# A helical minibinder against a Sphingomonas winged helix protein

The starting design was a 92-residue minibinder that laid its first and third helices against the target, a winged helix DNA-binding domain-containing protein from Sphingomonas. All structures and binding effects described here were computed, not measured in a laboratory.

Target sequence: MTNIRILTAWAHALAYITRETPVRLSVAQLAVFALAALGDRMGTPVTFTQLHDALDGAPGGAIHTTYGVFFEERRGVRNLGWLRQERSVDDLRIKWLRLTPKGAEVLDAVLRHLETGEQD

Starting design: NEKKEFQKFMLKVFGKMFKVVKMAEKKGEAGEASEDVLEEVIEDFENIKKEVEEALEKASESMKKLYRQLIEAVSFIEGFVLGFIAIKMAEQ

Modelled complex:
């Protein structure tokens, strides 16, 4: 009943993401995007150090593969351009995860699909 | 301040979710997807959502929207994990 409505909303959100991405995203990659997007939307964006800590210290190469897909294309890697990094002017080692306009459009579309029966 | 407190809580919640995601992906890639894995995922996410709901109840009115958005993010990730496991079960 309520679970069927929730599953239907998820099916629509998954279908949207599948149609709109040229690459297949893992569940971990989607969780990374959700974390970064929420941080940006609340006005206190998440740093790469905080992302590493949340991922439980995964190896550097694995972490690069996990979040690198979301940035602008770099050296033949398929990239979505949903996120960008922003460096702190006071400490260049501090890098924040921020939504691009494209990433914000994707997030808002996904959220609309999750809100059963409501459209902007 | 309240935004820093929320960020700390959000990172804790995502840390817990990443552990469930890693377990589920490991099981699915190993050909070990099952109804037992689905049940474990559901229970783990129920516990995470209860923790967020408790925090939502205590949050100031100005912060409640952020906690609701966090619940939506948790539910979003849960759906993908369950879908992934279901697909892997079908492939076995």
């Amino acid at each position: 009943m309520t679970n069927i409505r929730i599953l239907t909303a998820w099916a629509h959100a998954l279908a949207y993401i599948t149609r709109e991405t040229p690459v297949r995203l893992s569940v971990a990659q989607l969780a990374v995007f959700a974390l970064a997007a929420l941080g940006d939307r609340m006005g206190t964006p998440v740093t790469f150090t905080q992302l590493h800590d949340a991922l439980d210290g995964a190896p550097g190469g694995a972490i690069h593969t996990t979040y690198g897909v979301f940035f602008e294309e770099r050296r033949g890697v398929r990239n979505l351009g949903w996120l960008r990094q922003e460096r702190s002017v006071d400490d260049l080692r501090i890098k924040w995860l921020r939504l691009t306009p494209k990433g914000a459009e994707v997030l808002d579309a996904v959220l609309r699909h999750l809100e059963t029966g409501e459209q902007d | 301040n309240e935004k820093k407190e929320f960020q700390k809580f959000m990172l804790k919640v995502f840390g817990k979710m990443f552990k469930v995601v890693k377990m589920a992906e490991k099981k699915g890639e190993a050909g070990e997807a099952s109804e037992d894995v689905l049940e474990e995922v559901i229970e783990d996410f129920e516990n995470i959502k209860k923790e967020v709901e408790e925090a939502l109840e205590k949050a100031s009115e100005s912060m409640k929207k952020l906690y609701r958005q966090l619940i939506e993010a948790v539910s979003f990730i849960e759906g993908f994990v369950l879908g992934f496991i279901a697909i892997k079960m079908a492939e076995q």

Binder helix 1 ran from the target's T44 loop, across L35, to V27 and A28, presenting M10, L11, F14 and F18 along the way. On binder helix 3, F76 and F80 flanked the target's W10. A script chose the substitutions, making each variant from the working design, the highest-ranked sequence up to that point.

## The helix 1 face

The first variant combined Q7->S and M10->Q. The binder's Q7 had hydrogen-bonded to the backbone of target T44 and P45, while M10 lay against target L35, L38 and M42. This variant ranked far higher and became the working design. The pose shifted, S7 made no lasting contact, and Q10 hydrogen-bonded to target T44, including its backbone. An amide may suit that polar loop better than methionine, though either substitution could have driven the gain.

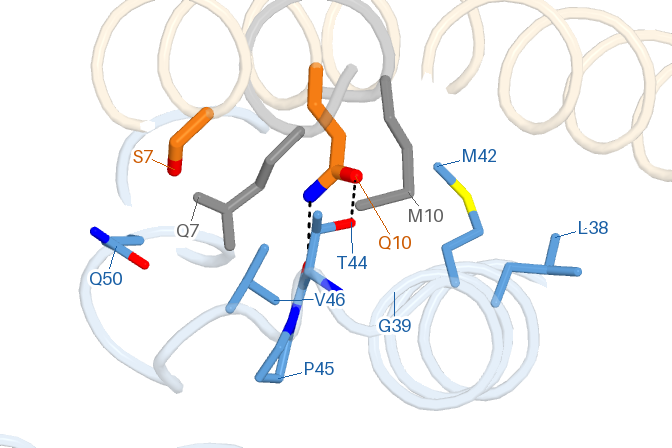
M10->Q and Q7->S near target M42, T44 and P45, with old side chains in gray, new ones in orange and target residues in blue. Each close-up shows one of several predicted models, with close polar atoms joined by dashes; the text goes by what most predictions agree on, which may be fewer bonds.

Next came F18->M and E25->T. F18 had covered target A28, A31, V32 and L55, and E25 had rested on V27 while hydrogen-bonding to the A28 backbone. The pair ranked lower. M18 still found target A31, L35 and L55, but T25 only grazed V27 and A28. Threonine was probably too short to replace glutamate's hydrogen bond.

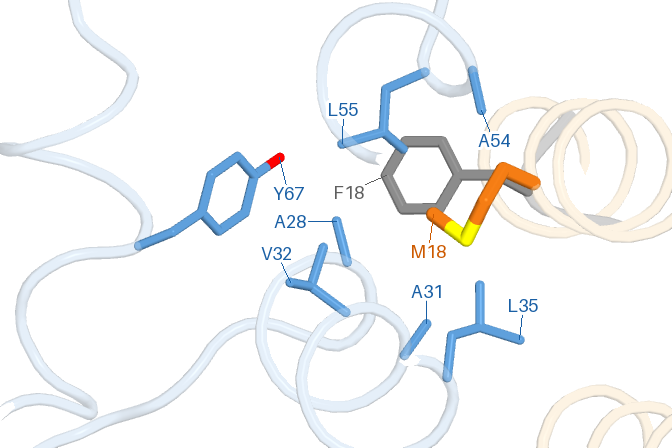
F18->M beside target A28, A31, V32, L35 and L55.

F14->I and L70->I replaced binder residues that touched target L35 and M42, respectively. The ranking fell a long way, and no reliable pose emerged. Isoleucine branches close to the backbone and lacks phenylalanine's reach, which may have mattered at position 14, but there were no contacts to check this against.

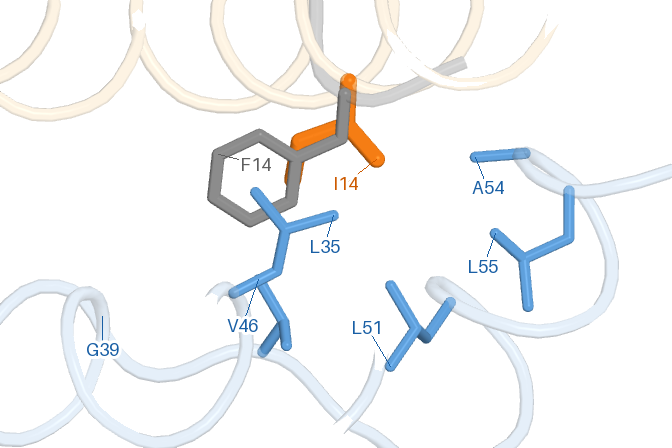
F14->I near target L35, G39 and L51.

## Where both helices meet the target

F14->Y was paired with F80->L. F14 had leaned on target L35, and F80 had sat among target W10, L14, V27, L30 and A31. The result ranked higher, and both substitutions were carried forward. Y14 kept L35, added L51 and hydrogen-bonded to the backbone of target L35 and G39, while L80 held its predecessor's partners except L14. Tyrosine plausibly helped by offering a hydroxyl without giving up the ring, although the smaller leucine may also have fitted better.

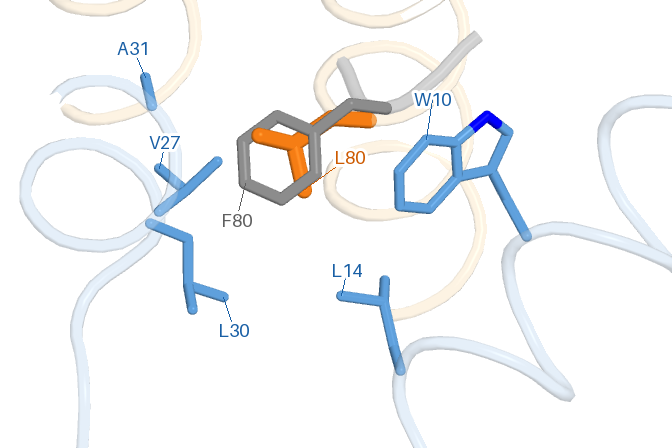
F80->L among target W10, L14, V27, L30 and A31.

In K22->L with I87->L, the lysine had no stable partner in the working design, and the isoleucine touched target L14. The ranking stayed about level. L22 reached target A58, and L87 added A11. These extra nonpolar contacts at the margins brought no evident benefit, and neither substitution was kept.

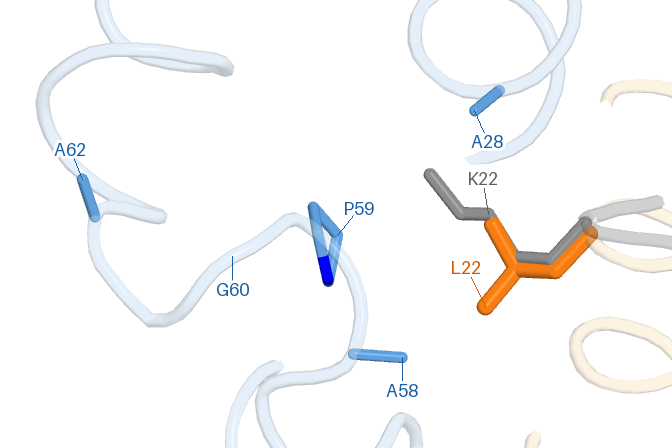
K22->L near target A58, P59 and G60.

Y14->E and G79->K introduced charges in both helices. Y14 had been engaging target L35, G39 and L51, whereas G79 only brushed target I6 and W10. This variant ranked far lower. E14 retained only L35, and K79 hardly met I6. The binder's Q10 also lost its bond to the target T44 backbone, and F76 left target W10. Either charge could have been costly in such nonpolar surroundings.

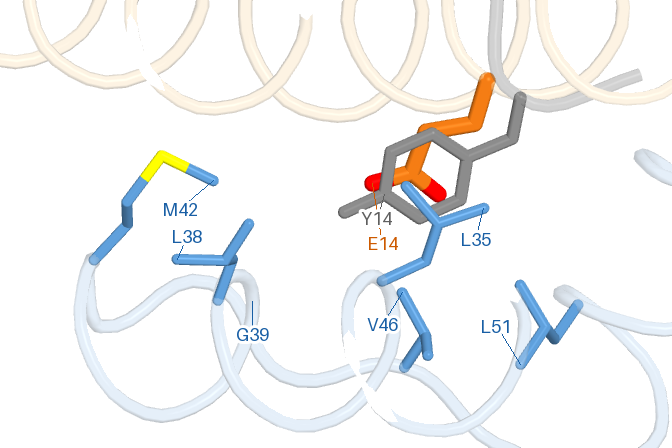
Y14->E beside target L35, G39 and L51.

Q10->Y and G79->Y put tyrosines in place of the glutamine bonded to target T44 and the glycine skimming target I6 and W10. The pair came out far lower, with no trustworthy pose. A large ring might have disrupted the loop's hydrogen bonds or crowded the space left by glycine, and the variant could not distinguish the two.

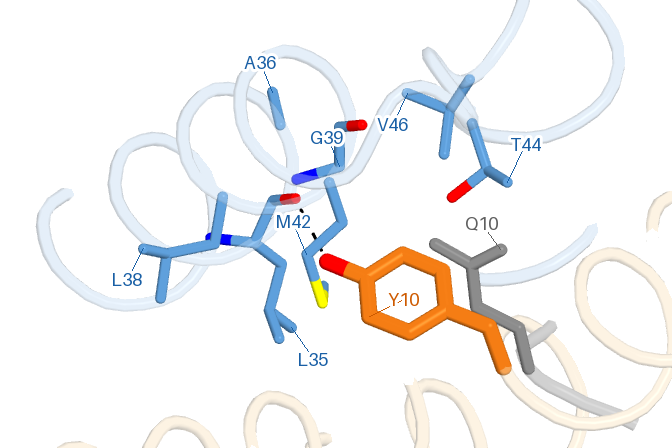
Q10->Y near target L38, M42 and T44.

F18->M returned, now alongside Q69->K. F18 had been resting on target A28, A31, V32 and L55, and Q69 on M42. The ranking barely moved, and the working design stood. M18 covered the same patch plus target L35, while K69 stayed on M42. A flexible hydrophobic chain apparently served here, pointing to E25->T as the likelier cause of the earlier drop, though the working design had changed in between.

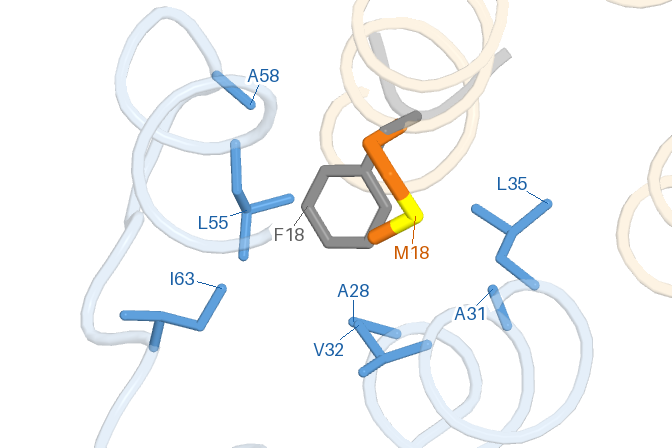
F18->M against target A28, A31, V32, L35 and L55.

G15->M enlarged a residue that scarcely reached target A54 and L55, while I87->V trimmed one touching target L14. Together they ranked about the same as the working design and were set aside. M15 spread over target A54, G57 and A58, and V87 touched A11 instead of L14. Losses elsewhere, including the bonds from binder Y14 and E25 to target G39 and A28, may have offset the added packing.

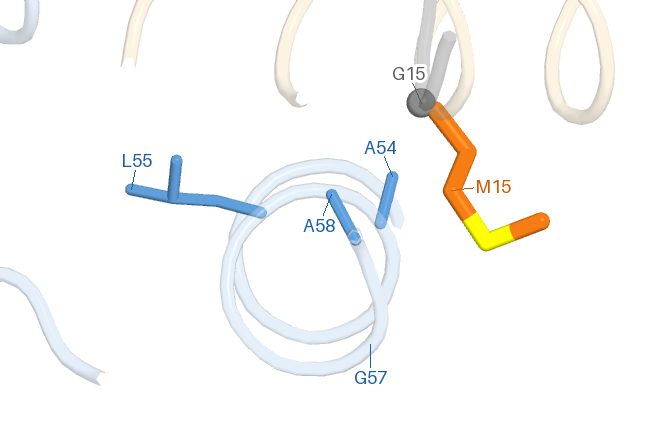
G15->M beside target A54, L55, G57 and A58.

Y14->L came with A73->V. The tyrosine had hydrogen-bonded to target L35 and G39 and lain against L35 and L51, and the alanine had touched L38. A far lower ranking followed. The binder's L14 met target L35 and Q50 without hydrogen bonds, V73 contacted L35, and Q10 lost its hold on target T44. Every variant lacking a ring at position 14 had fallen sharply, suggesting a need for an aromatic, although each carried a second substitution.

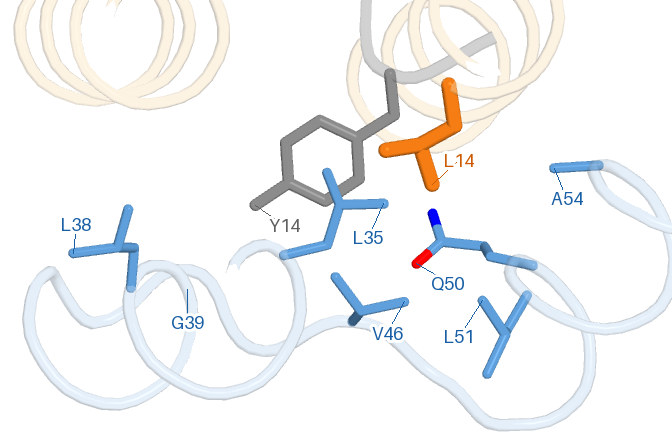
Y14->L near target L35, G39, Q50 and L51.

## Helix 3 and its surroundings

S60->P altered a binder loop residue with no persistent target contact, and F84->Y altered a ring resting on target V27. The ranking was essentially unchanged. P60 stayed clear of the target and Y84 remained on V27, so the added hydroxyl seemed tolerated but found no target partner. Neither was retained.

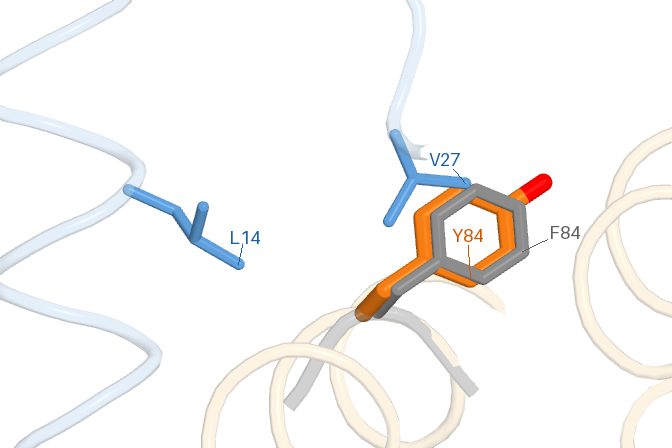
F84->Y near target L14 and V27.

L66->V and I77->V shortened side chains that touched target T44 and L35, respectively. This pair also ranked about level and was not adopted. V66 only grazed target M42 and T44, and V77 only grazed L35. Since both contacts could weaken at little cost, they probably played supporting roles.

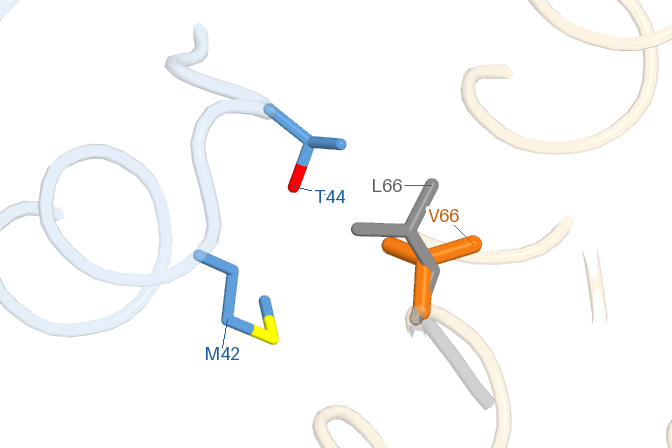
L66->V near target M42 and T44.

The next variant joined F76->Y to F84->L. F76 had nestled among target W10, A34, L38, L107, V110, L111 and L114, while F84 touched V27. It ranked lower. L84 kept V27, but Y76 held only L38, L111 and L114. The likelier culprit was the new hydroxyl, a polar group that would be hard to accommodate in this hydrophobic pocket.

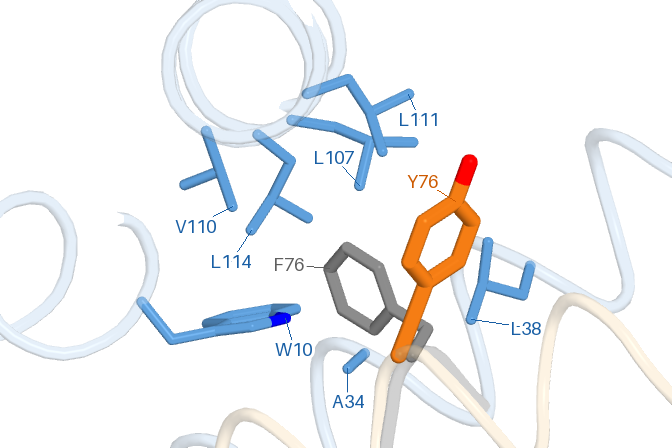
F76->Y among target W10, A34, L38, L107, V110, L111 and L114.

L11->I and L80->M exchanged one hydrophobic chain for another at each site. L11 had touched target V46, Q50 and A54, and L80 had touched W10, V27, L30 and A31. No real change in rank resulted, so both leucines stayed. I11 let go of A54, while M80 preserved leucine's partners. Position 80 appeared to accept more than one nonpolar shape.

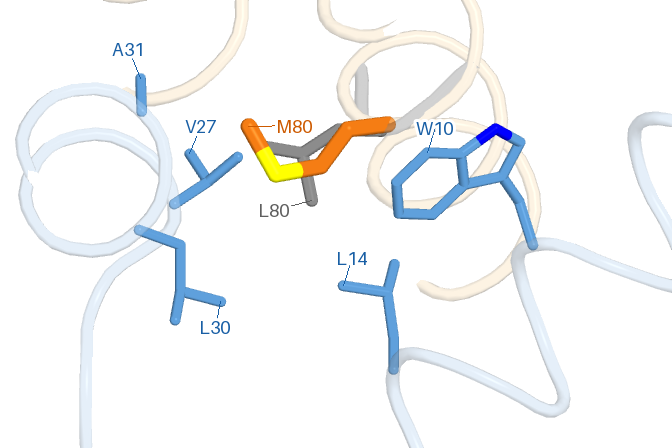
L80->M beside target W10, V27, L30 and A31.

F76->A and I77->K changed the ring in the pocket between target W10 and L114, and its neighbor on target L35. The variant ranked far lower and could not be placed confidently on the target. Alanine would leave the pocket largely empty, and lysine would bring a charge against nonpolar surface. Either could explain the fall.

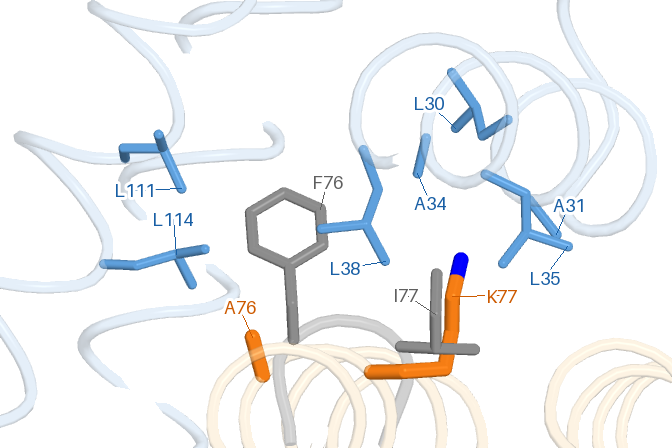
F76->A and I77->K near target A34, L35, L38, L111 and L114.

M17->L and L70->F involved binder residues in only faint contact with target L35 and M42, respectively. The ranking held roughly steady, leaving the working design in place. L17 remained marginal, while F70 settled against M42. The binder's Y14 lost its bond to target G39, so that particular bond seemed dispensable.

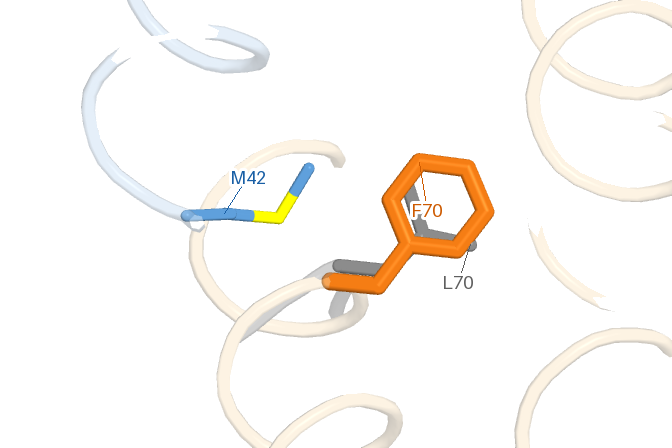
L70->F beside target M42.

Both residues changed by L82->S and A86->M had touched target L7. This variant ranked about the same and was not taken up. S82 lost the contact, whereas M86 maintained it. The larger methionine may have compensated for serine, or this edge may simply have contributed little.

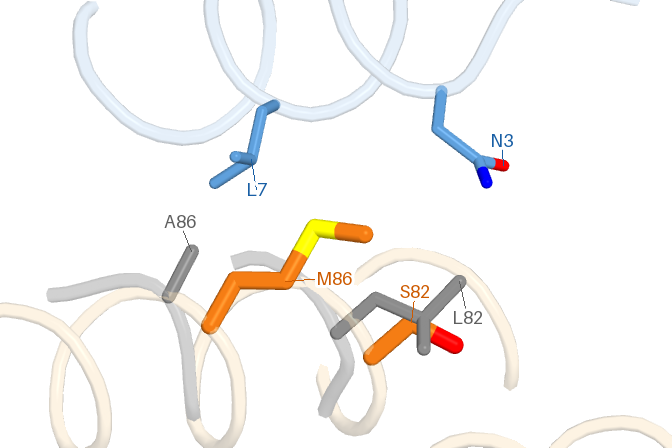
A86->M and L82->S near target N3 and L7.

G15->S and G83->L replaced glycines that lay just within reach of the target, G15 by A54 and L55, and G83 by L7, W10 and L14. The ranking showed no clear movement. S15 hydrogen-bonded to the target A54 backbone, and L83 lay against target W10, A11 and L14. Other contacts disappeared, including binder A86 on target L7, so the new ones may have been a trade. Neither substitution was carried forward.

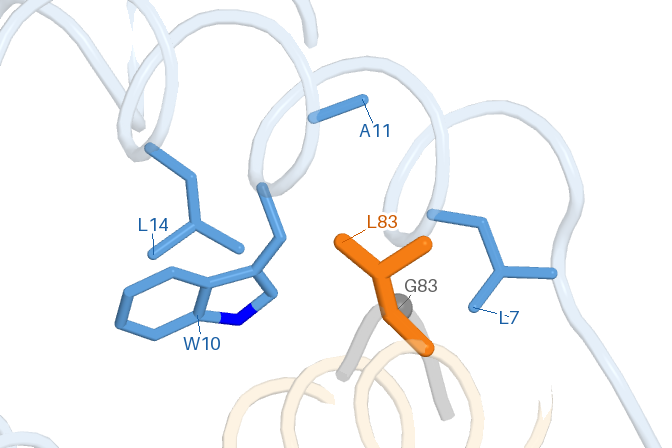
G83->L beside target L7, W10, A11 and L14.

## The whole interface

The best design overall carried Q7->S, M10->Q, F14->Y and F80->L. It ranked far higher than the start, and its interface was predicted with confidence.

Final design: NEKKEFSKFQLKVYGKMFKVVKMAEKKGEAGEASEDVLEEVIEDFENIKKEVEEALEKASESMKKLYRQLIEAVSFIEGLVLGFIAIKMAEQ

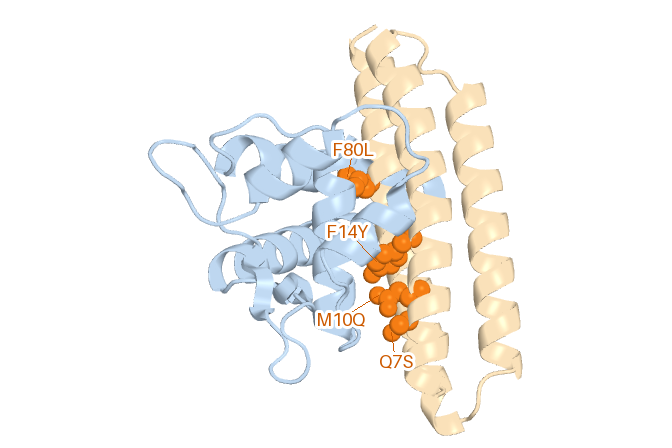
The final complex, with the target in pale blue, the binder in pale orange and side chains that differ from the start as orange spheres.

## What this target wants

The predictions favor a hydrophobic interface with a few well-placed hydrogen bonds, though the paired substitutions leave each position's share uncertain. On binder helix 1, they favor glutamine at 10 for the target's T44 loop and an aromatic at 14, preferably tyrosine, against target L35 and L51. Position 18 suits phenylalanine or methionine over target A31 and V32, and 25 suits a long polar chain such as glutamate near the target A28 backbone.

On binder helix 3, they favor phenylalanine at 76, filling the pocket that includes target W10, L38, L111 and L114. Position 77 suits a modest nonpolar residue, and 80 suits leucine or methionine against target W10, V27, L30 and A31. Extra packing from binder positions 15, 22, 70, 83 and 87 brought no predicted gain.

The changes to avoid are those seen in lower-ranked variants: losing the ring at 14, shrinking or hydroxylating F76, shortening E25, and placing tyrosine at 10, lysine at 77 or a large side chain at 79. The valine at 73 and isoleucine at 70 also appeared only in variants that fell sharply, so the predictions favor leaving A73 and L70 as they were.